The target is a DUF3887 domain-containing protein from Planktosalinus. Its binding site combines helices and loops, and presents a mixture of aromatic, aliphatic and charged side chains.

Target sequence: MKQVSPFLMLLFLVTSFTYSQTFKIDSANFDELIAQVYGERAQDLIYKDSKVLETYKSILNRLEIIKSSEEVKGDYQFLSTVPSYKPLNQVFSPKNFNPYNYKMDFFRKDETVYYVVDNTEYVILIKPLK

The starting design is an 89-residue minibinder: QRRRRRRREEEEEMSKSRKKKQALAIILNMIIDTLKTMYYQELEEDGDDEDGKEEIKSLKKSIEKLEKEYDEIMEEIEEEEEEEEKEKE

Computed backbone of the complex, before any changes:
């Protein structure tokens, strides 16, 4: 079968629909996100050292939230198993997620780390440092 | 009756304090991991450079200070947990 009719190719495309939507955390929210977690310790732990501050800001550049109809094809961890400052007690959304509230693997060097949000289509991924 | 209510309020306050210490321990662990990442990056890039050696020394000192605070918090949490277990015996 060396050629497939245009009609069969179109039908095949329609039946193969998947979707994916990517959300980024706005870097303008950094100060609020840090304050929610570190509170009065934000100044001495984060802001006083510019390298620490830059490293923490860079986490937002490597972090994405994906809403997808397909399951993660590799290794992942459920978000509910990640230690946090405040447990997630409400419906997850990209707008209410604070990555600094979780002890995630932000600094993996050689691969992307995936966290599946329990009972949702959301996946949080963190790209490697390089 | 009043003595039972006071004891219950004291137990609730201690549980709240322990949860706050546990949250602080998580925060400290997160910043310690960040500093260690920076420390290893500096070692990998240029451990021979004079400016690099000074930064590595500063990072190591900061890590040691925060690890000490973390260890102290964890000891307090463990002591409170052991005291609660003794009360159940």
């Amino acid at each position: 079968m060396k050629q497939v009719s245009p009609f069969l190719m179109l039908l095949f495309l329609v039946t193969s629909f998947t979707y994916s939507q990517t959300f980024k955390i706005d870097s303008a929210n950094f100060d609020e996100l840090i304050a929610q977690v570190y509170g009065e310790r934000a100044q001495d732990l984060i802001y006083k050292d510019s390298k620490v501050l830059e490293t923490y800001k860079s986490i937002l550049n490597r972090l994405e939230i994906i809403k997808s109809s397909e399951e993660v094809k590799g290794d992942y961890q459920f978000l509910s198993t990640v230690p946090s400052y405040k447990p997630l007690n409400q419906v997850f959304s990209p707008k209410n997620f604070n990555p600094y509230n979780y002890k995630m693997d932000f600094f993996r060097k050689d691969e992307t780390v995936y966290y599946v949000v329990d009972n949702t289509e959301y996946v949080i991924l963190i790209k490697p440092l390089k | 009756q009043r003595r039972r209510r006071r004891r219950r309020e004291e137990e609730e306050e201690m549980s709240k304090s322990r949860k706050k210490k546990q949250a602080l321990a998580i925060i400290l662990n997160m910043i310690i991991d960040t500093l260690k990442t920076m420390y290893y990056q500096e070692l990998e890039e240029d451990g021979d450079d004079e400016d690099g050696k000074e930064e590595i020394k500063s990072l190591k000192k900061s890590i040691e200070k925060l690890e000490k605070e973390y260890d102290e918090i964890m000891e307090e949490i463990e002591e409170e947990e052991e005291e609660e277990e003794k009360e159940k015996e």

The binder's first helix lies across the site. Its I27 rests on target V37, Y38 and Y85, its I31 on target L45 and Y56, and its T34 on target T55, Y56 and F107. Binder E42 and, from the second helix, E55 form salt bridges with target K51, while binder E69 pairs with target R41. All structures and outcomes here are predictions from a structural model, plausible but untested by experiment. Replacements are always in the binder, and each variant is built on, and compared with, the best design so far.

E42T+E44Q+E55K is predicted to bind worse. It removes both acidic partners of target K51, turning one into a positive charge, and neutralizes a glutamate near target K109. Lost charge pairing is a likely cause, but the variant cannot be placed reliably on the target, so its new contacts are unknown.

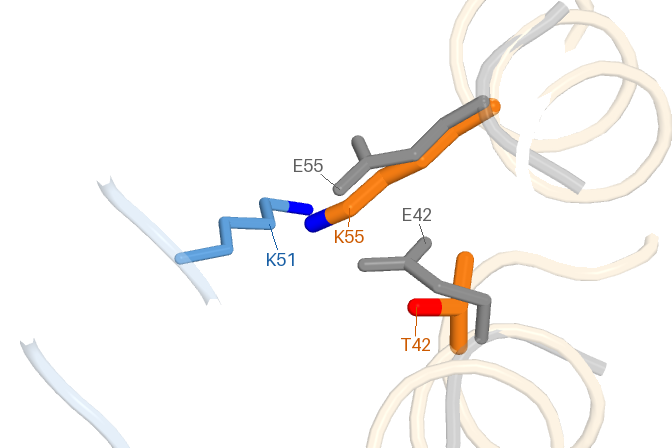
E55K and E42T near target K51, with the variant overlaid on the earlier pose, old side chains in gray, new ones in orange and target residues in blue. The close-ups each come from a single predicted structure, whose polar contacts are dashed; only those that persist from model to model count as bonds in the text.

T34W+E44D is predicted to weaken binding greatly, and yields no trustworthy pose. Binder T34 sits against target T55, Y56 and F107, where a bulky indole probably cannot fit. E44D shortens a side chain that only grazes target K109 and seems the lesser change, though the two are not separated.

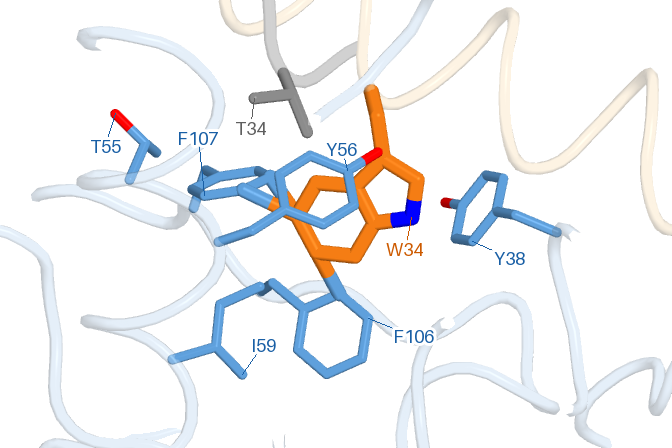
T34W among target Y38, T55, Y56, I59, F106 and F107.

With L24F+D33P, predicted binding is sharply reduced, and the binder's placement is again uncertain. Neither original residue contacts much: L24 brushes target R41, and D33 brushes target K103 and F107. Proline lacks the backbone NH needed for helical hydrogen bonding, so it may distort the first helix in the middle of its binding stretch.

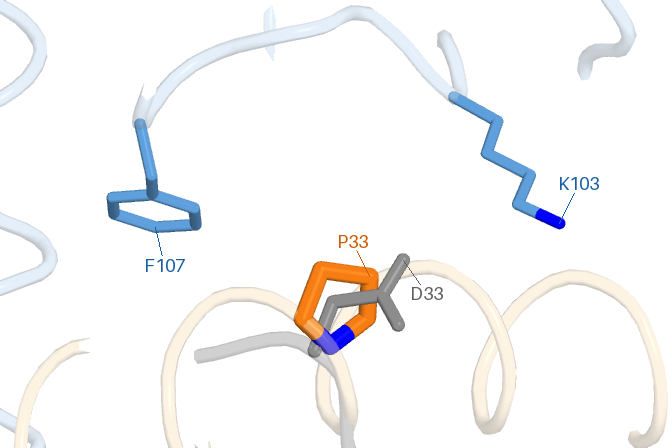
D33P near target K103 and F107, with the variant overlaid on the earlier pose.

L28F+M38N+Q41F leaves predicted binding about unchanged. Binder F28 settles against target R41 and L45, where leucine made only light contact with L45. Meanwhile, N38 gives up methionine's packing on target K51 and just reaches target F107, and F41 loses a faint contact with target L129. Gains and losses may cancel, and the starting design is retained.

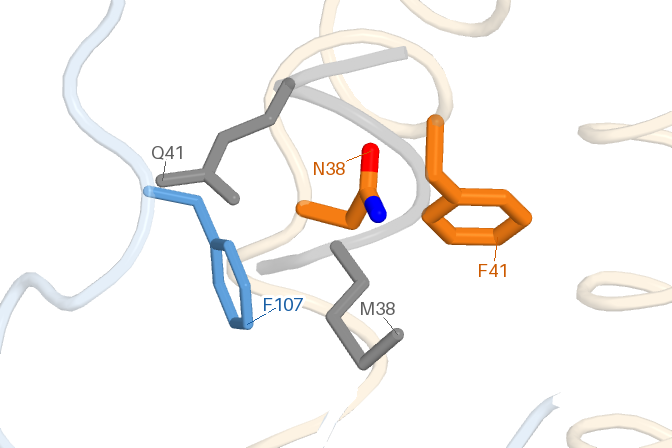
M38N and Q41F with target F107, with the old binder overlaid on the new pose.

Y40E+S62R is predicted to bind better and becomes the best design so far. On the second helix, S62 had no lasting contact, whereas the longer arginine hydrogen-bonds to the backbone of target D44 and L45. Binder position 40 stays off the target before and after. The contacts point to R62, although a contribution from E40 cannot be excluded.

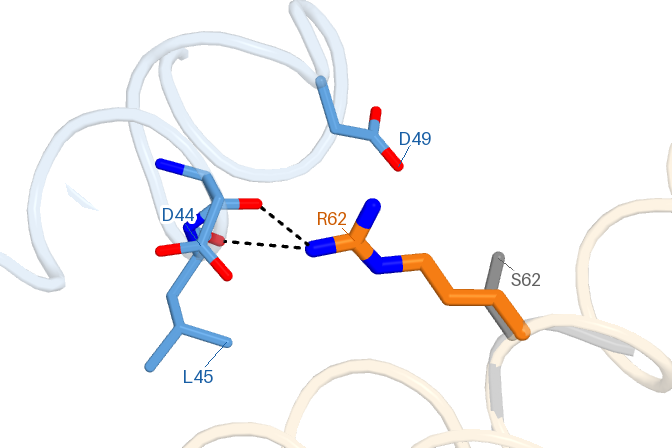
S62R beside target D44, L45 and D49.

A23N+N29D+T34V is predicted to strengthen binding further, and all three replacements are carried forward. Valine swaps threonine's hydroxyl for a methyl and lies against target T55, Y56 and F107; in the preceding design, T34 met only the two aromatics. A small nonpolar side chain plausibly suits this patch. Binder D29 turns a light touch on target K103 into packing and a salt bridge, while binder D33 loses its bridge to that lysine. N23 rests on target Y85 as alanine did.

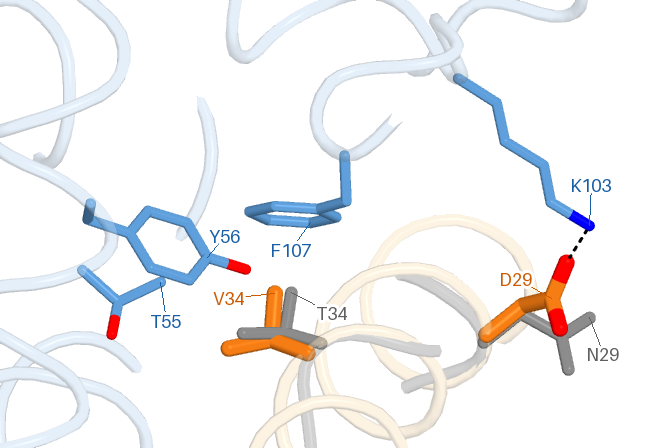
T34V and N29D with target T55, Y56, K103 and F107.

Predicted binding is essentially unchanged by N23Q+I31L+E69D, which is not kept. Binder Q23 adds a hydrogen bond to the backbone of target Y85, L31 keeps target L45 but loses Y56, and the shorter D69 no longer reaches target R41. Either the new bond offsets the losses or they cost little here.

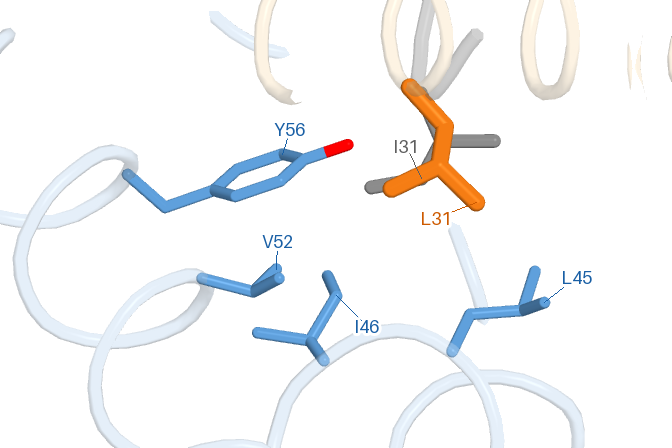
I31L among target L45, I46, V52 and Y56.

M30Q+T37L+E80L is predicted to be harmless, with no gain to carry forward. Binder M30 lay against target K103, whereas Q30 hydrogen-bonds to target Y38 and the backbone of Y100 and Y102. L37 covers target F107 and L129, where threonine only skimmed F107, and position 80 stays out of contact. The cost of stripping water from a glutamine might offset the added contacts.

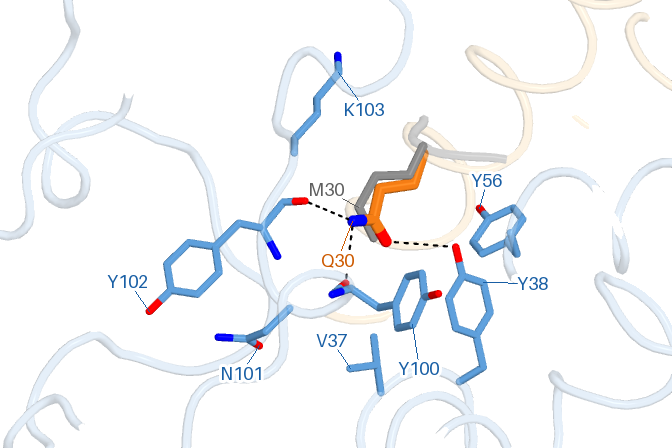
M30Q with nearby target residues, including Y38, Y56, Y100, Y102 and K103.

D29F+E69W is predicted to be harmful. Binder F29 still leans on target K103 but cannot pair with its charge, and W69 loses the salt bridge to target R41 without finding another partner. Binder I26, M30 and D33 gain packing on target P83, Y100 and F107, respectively, which apparently does not make up for the lost charge pairs.

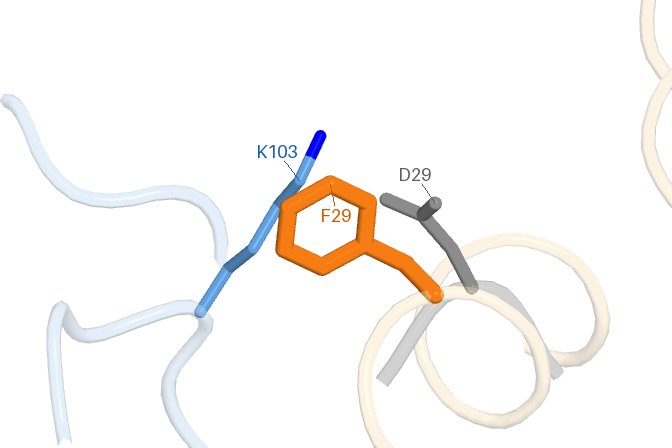
D29F beside target K103.

L35S+E69L is also predicted to bind worse. The light contact of binder L35 with target V52 disappears, as does the bridge from E69 to target R41. Since that bridge was lost without net harm in the variant containing E69D, serine may share the blame, being polar and a poorer helix former than leucine.

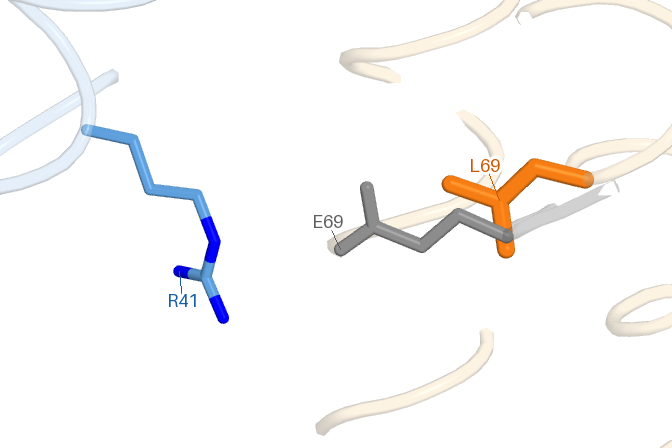
E69L near target R41.

For L28F+Q41D+E44N, predicted binding is reduced. Binder F28 again makes fuller contact with target R41 and L45. D41 trades a faint contact with target L129 for a salt bridge to target K109, while N44 loses touch with that lysine. These contacts look favorable overall and do not explain the result.

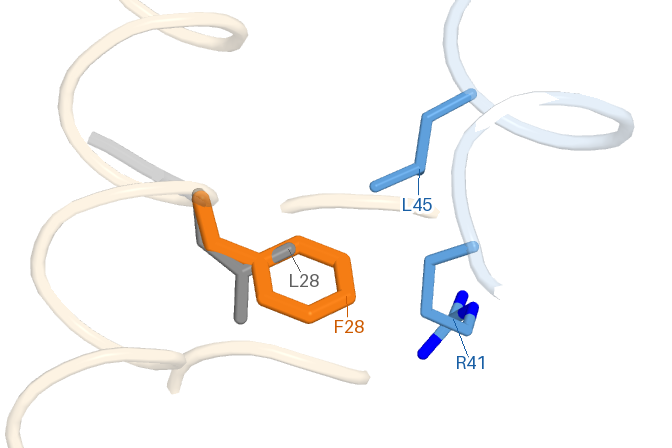
L28F beside target R41 and L45.

L28V+I31R is predicted to bind far worse. Binder I31 was seated on target L45 and Y56; arginine loses Y56, lying along L45 and V52 and hydrogen-bonding to the L45 backbone. Placing a charge in this hydrophobic area probably costs more than the bond returns. The shorter V28 also loses leucine's marginal contacts with target R41 and L45.

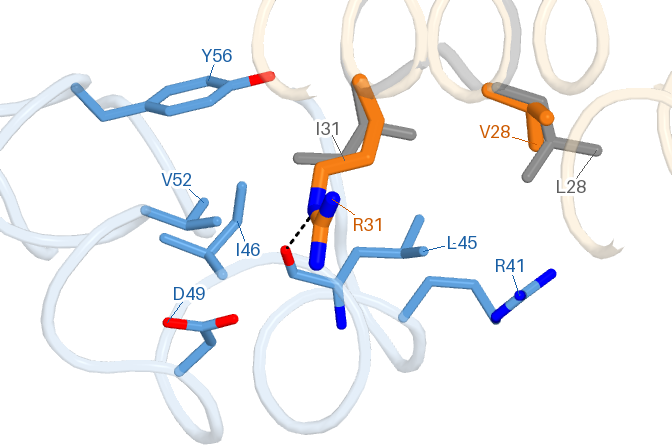
I31R and L28V with target R41, L45, I46, D49, V52 and Y56.

E42D+R62E makes little difference to predicted binding and is set aside. In the best design so far, binder R62 forms a salt bridge with target D49, which glutamate cannot keep. Binder D42, however, pairs with target K51, which E42 only grazes in that design. One bridge may substitute for the other, so R62 does not appear indispensable.

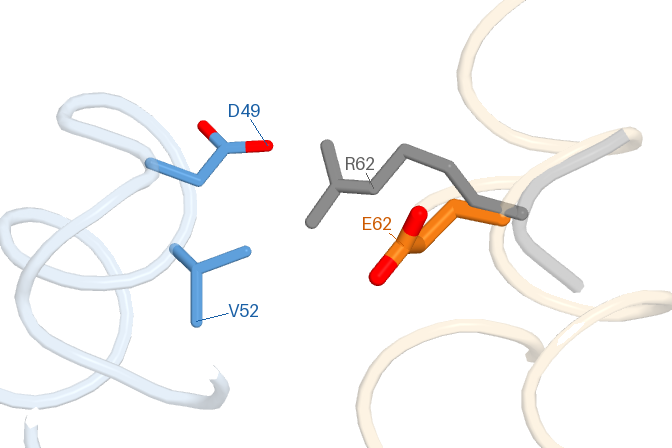
R62E near target D49 and V52.

N23L+E44K is predicted to bind about as well, and is not adopted. Leucine rests on target Y85, as alanine, asparagine and glutamine all do, suggesting a tolerant position. Binder K44 brings a like charge close to target K109, and binder I31 loses its packing on target L45, yet no net penalty appears.

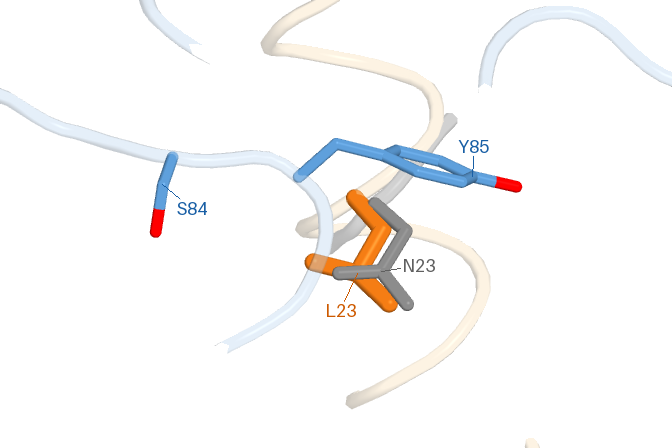
N23L beside target S84 and Y85.

L35R+E44D+E69D is predicted to weaken binding severely, and the binder adopts a different pose. R35 brushes target L45 where leucine brushed V52, and the shorter aspartates lose contact with target K109 and R41. E69D was tolerated in other company, so a long, charged side chain beside the hydrophobic patch is the leading suspect, though it is not tested alone.

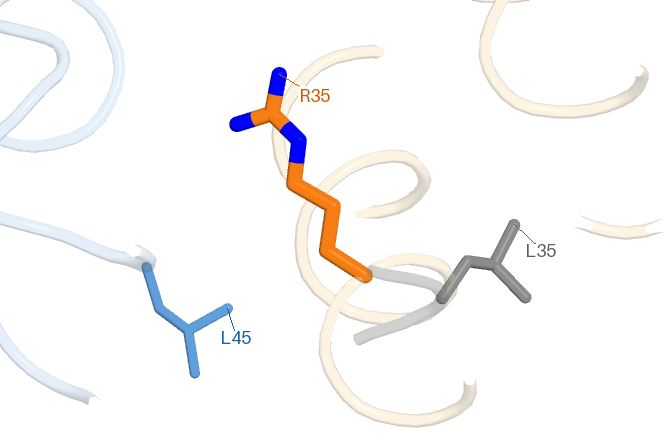
L35R near target L45, with the old binder overlaid on the new pose.

With I26V+D29S+D33Y, predicted binding is about the same, and the best design so far stands. Binder V26 keeps target Y85 but loses S84, and S29 gives up the salt bridge to target K103. Y33 lies along that lysine, which aspartate only skimmed, and hydrogen-bonds to the backbone of target M104, perhaps compensating.

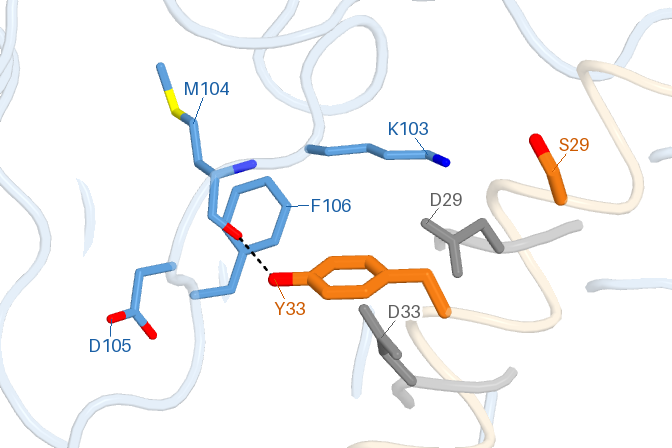
D33Y and D29S with target K103, M104, D105 and F106.

L24E+I31W is predicted to be very harmful. Binder E24 turns a light contact with target R41 into a salt bridge. W31 keeps target L45 and Y56, adds Y38 and hydrogen-bonds to the L45 backbone. The contacts alone do not account for the loss; tryptophan may be too large to let the helix seat comfortably.

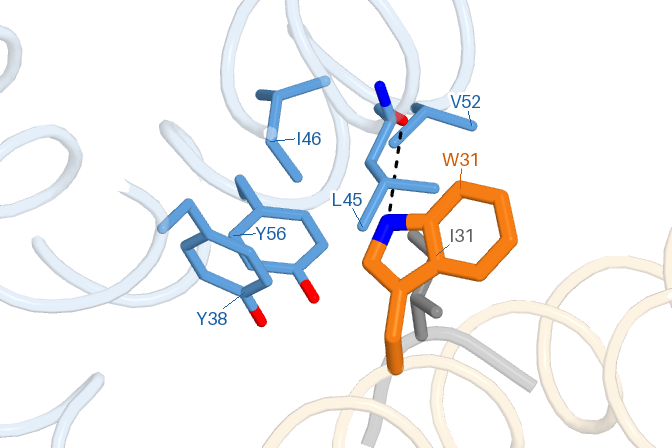
I31W among target Y38, L45, I46, V52 and Y56.

Predicted binding is improved by D29T+T37L+M38L, which becomes the best design so far. Binder L37 extends a slight contact with target F107 into packing on F107 and L129, L38 keeps methionine's contacts with target K51 and V52, and binder V34 now reaches V52 too. T29 only grazes target K103, but binder D33 resumes that salt bridge. Broader hydrophobic contact is a reasonable explanation, although T37L brought no net gain in an earlier combination, so the credit belongs to the set.

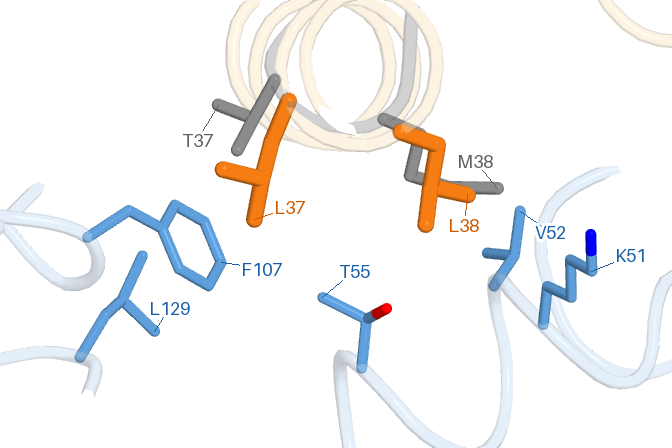
M38L and T37L with target K51, V52, T55, F107 and L129.

M30Q+L66Y is predicted to be neither helpful nor harmful, and is not kept. Binder M30 now lies on target Y56, F106 and F107; glutamine retains the first two and exchanges F107 for K103. Y66 meets target L45 more fully than leucine did, and binder E40 gains a salt bridge to target K109, without net benefit.

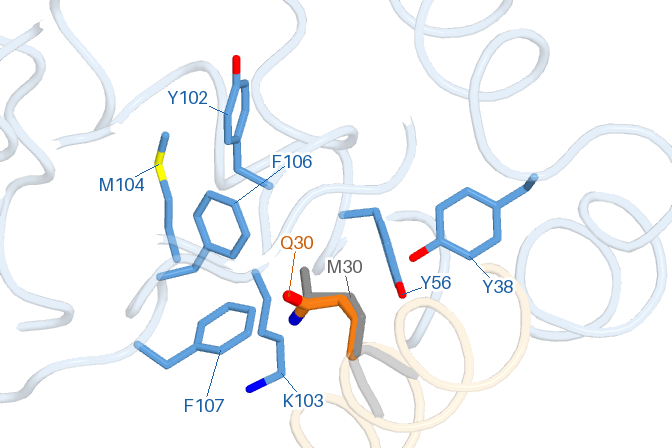
M30Q with nearby target residues, including Y56, K103, F106 and F107.

The best design overall carries A23N+N29T+T34V+T37L+M38L+Y40E+S62R. It is predicted to bind far better than the starting design, and its interface is modelled with confidence.

Final sequence: QRRRRRRREEEEEMSKSRKKKQNLAIILTMIIDVLKLLYEQELEEDGDDEDGKEEIKSLKKRIEKLEKEYDEIMEEIEEEEEEEEKEKE

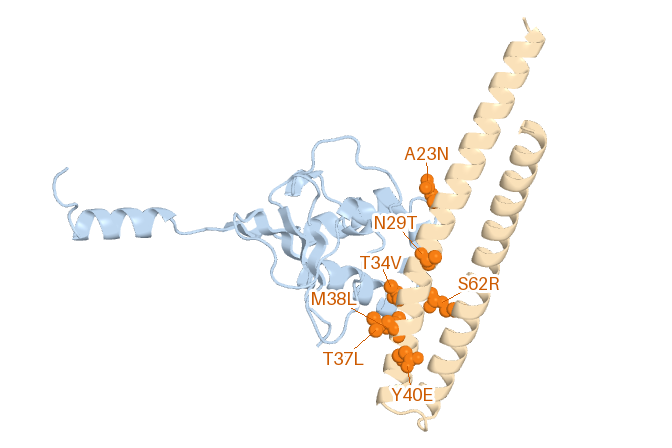
The whole final complex, with the target in pale blue, the binder in pale orange and side chains that differ from the start as orange spheres.

Against this target, the predictions favor an unbroken helix with a face of moderately sized hydrophobic side chains. Binder I27 covers target V37, Y38 and Y85, I31 meets target L45 and Y56, and the small V34 fits among target V52, T55, Y56 and F107. Leucines at binder positions 37 and 38 extend this face toward target L129 and K51. Binder position 30 accepts methionine or glutamine, and position 23 tolerates varied side chains against target Y85.

Around that face, the predictions favor complementary charges: binder D33, E42, E44 and E69 opposite target K103, K51, K109 and R41, respectively, and binder R62 opposite target D49. Individual pairs appear replaceable, and the acid for target K103 can come from binder position 29 or 33, but variants that remove several bridges together fare worse. The changes to avoid, inferred from variants with more than one replacement, are tryptophan at binder position 31 or 34, arginine at 31 or 35, and proline within the binding helix. Added contacts alone do not ensure better predicted binding; the size and polarity of the central side chains appear to matter more.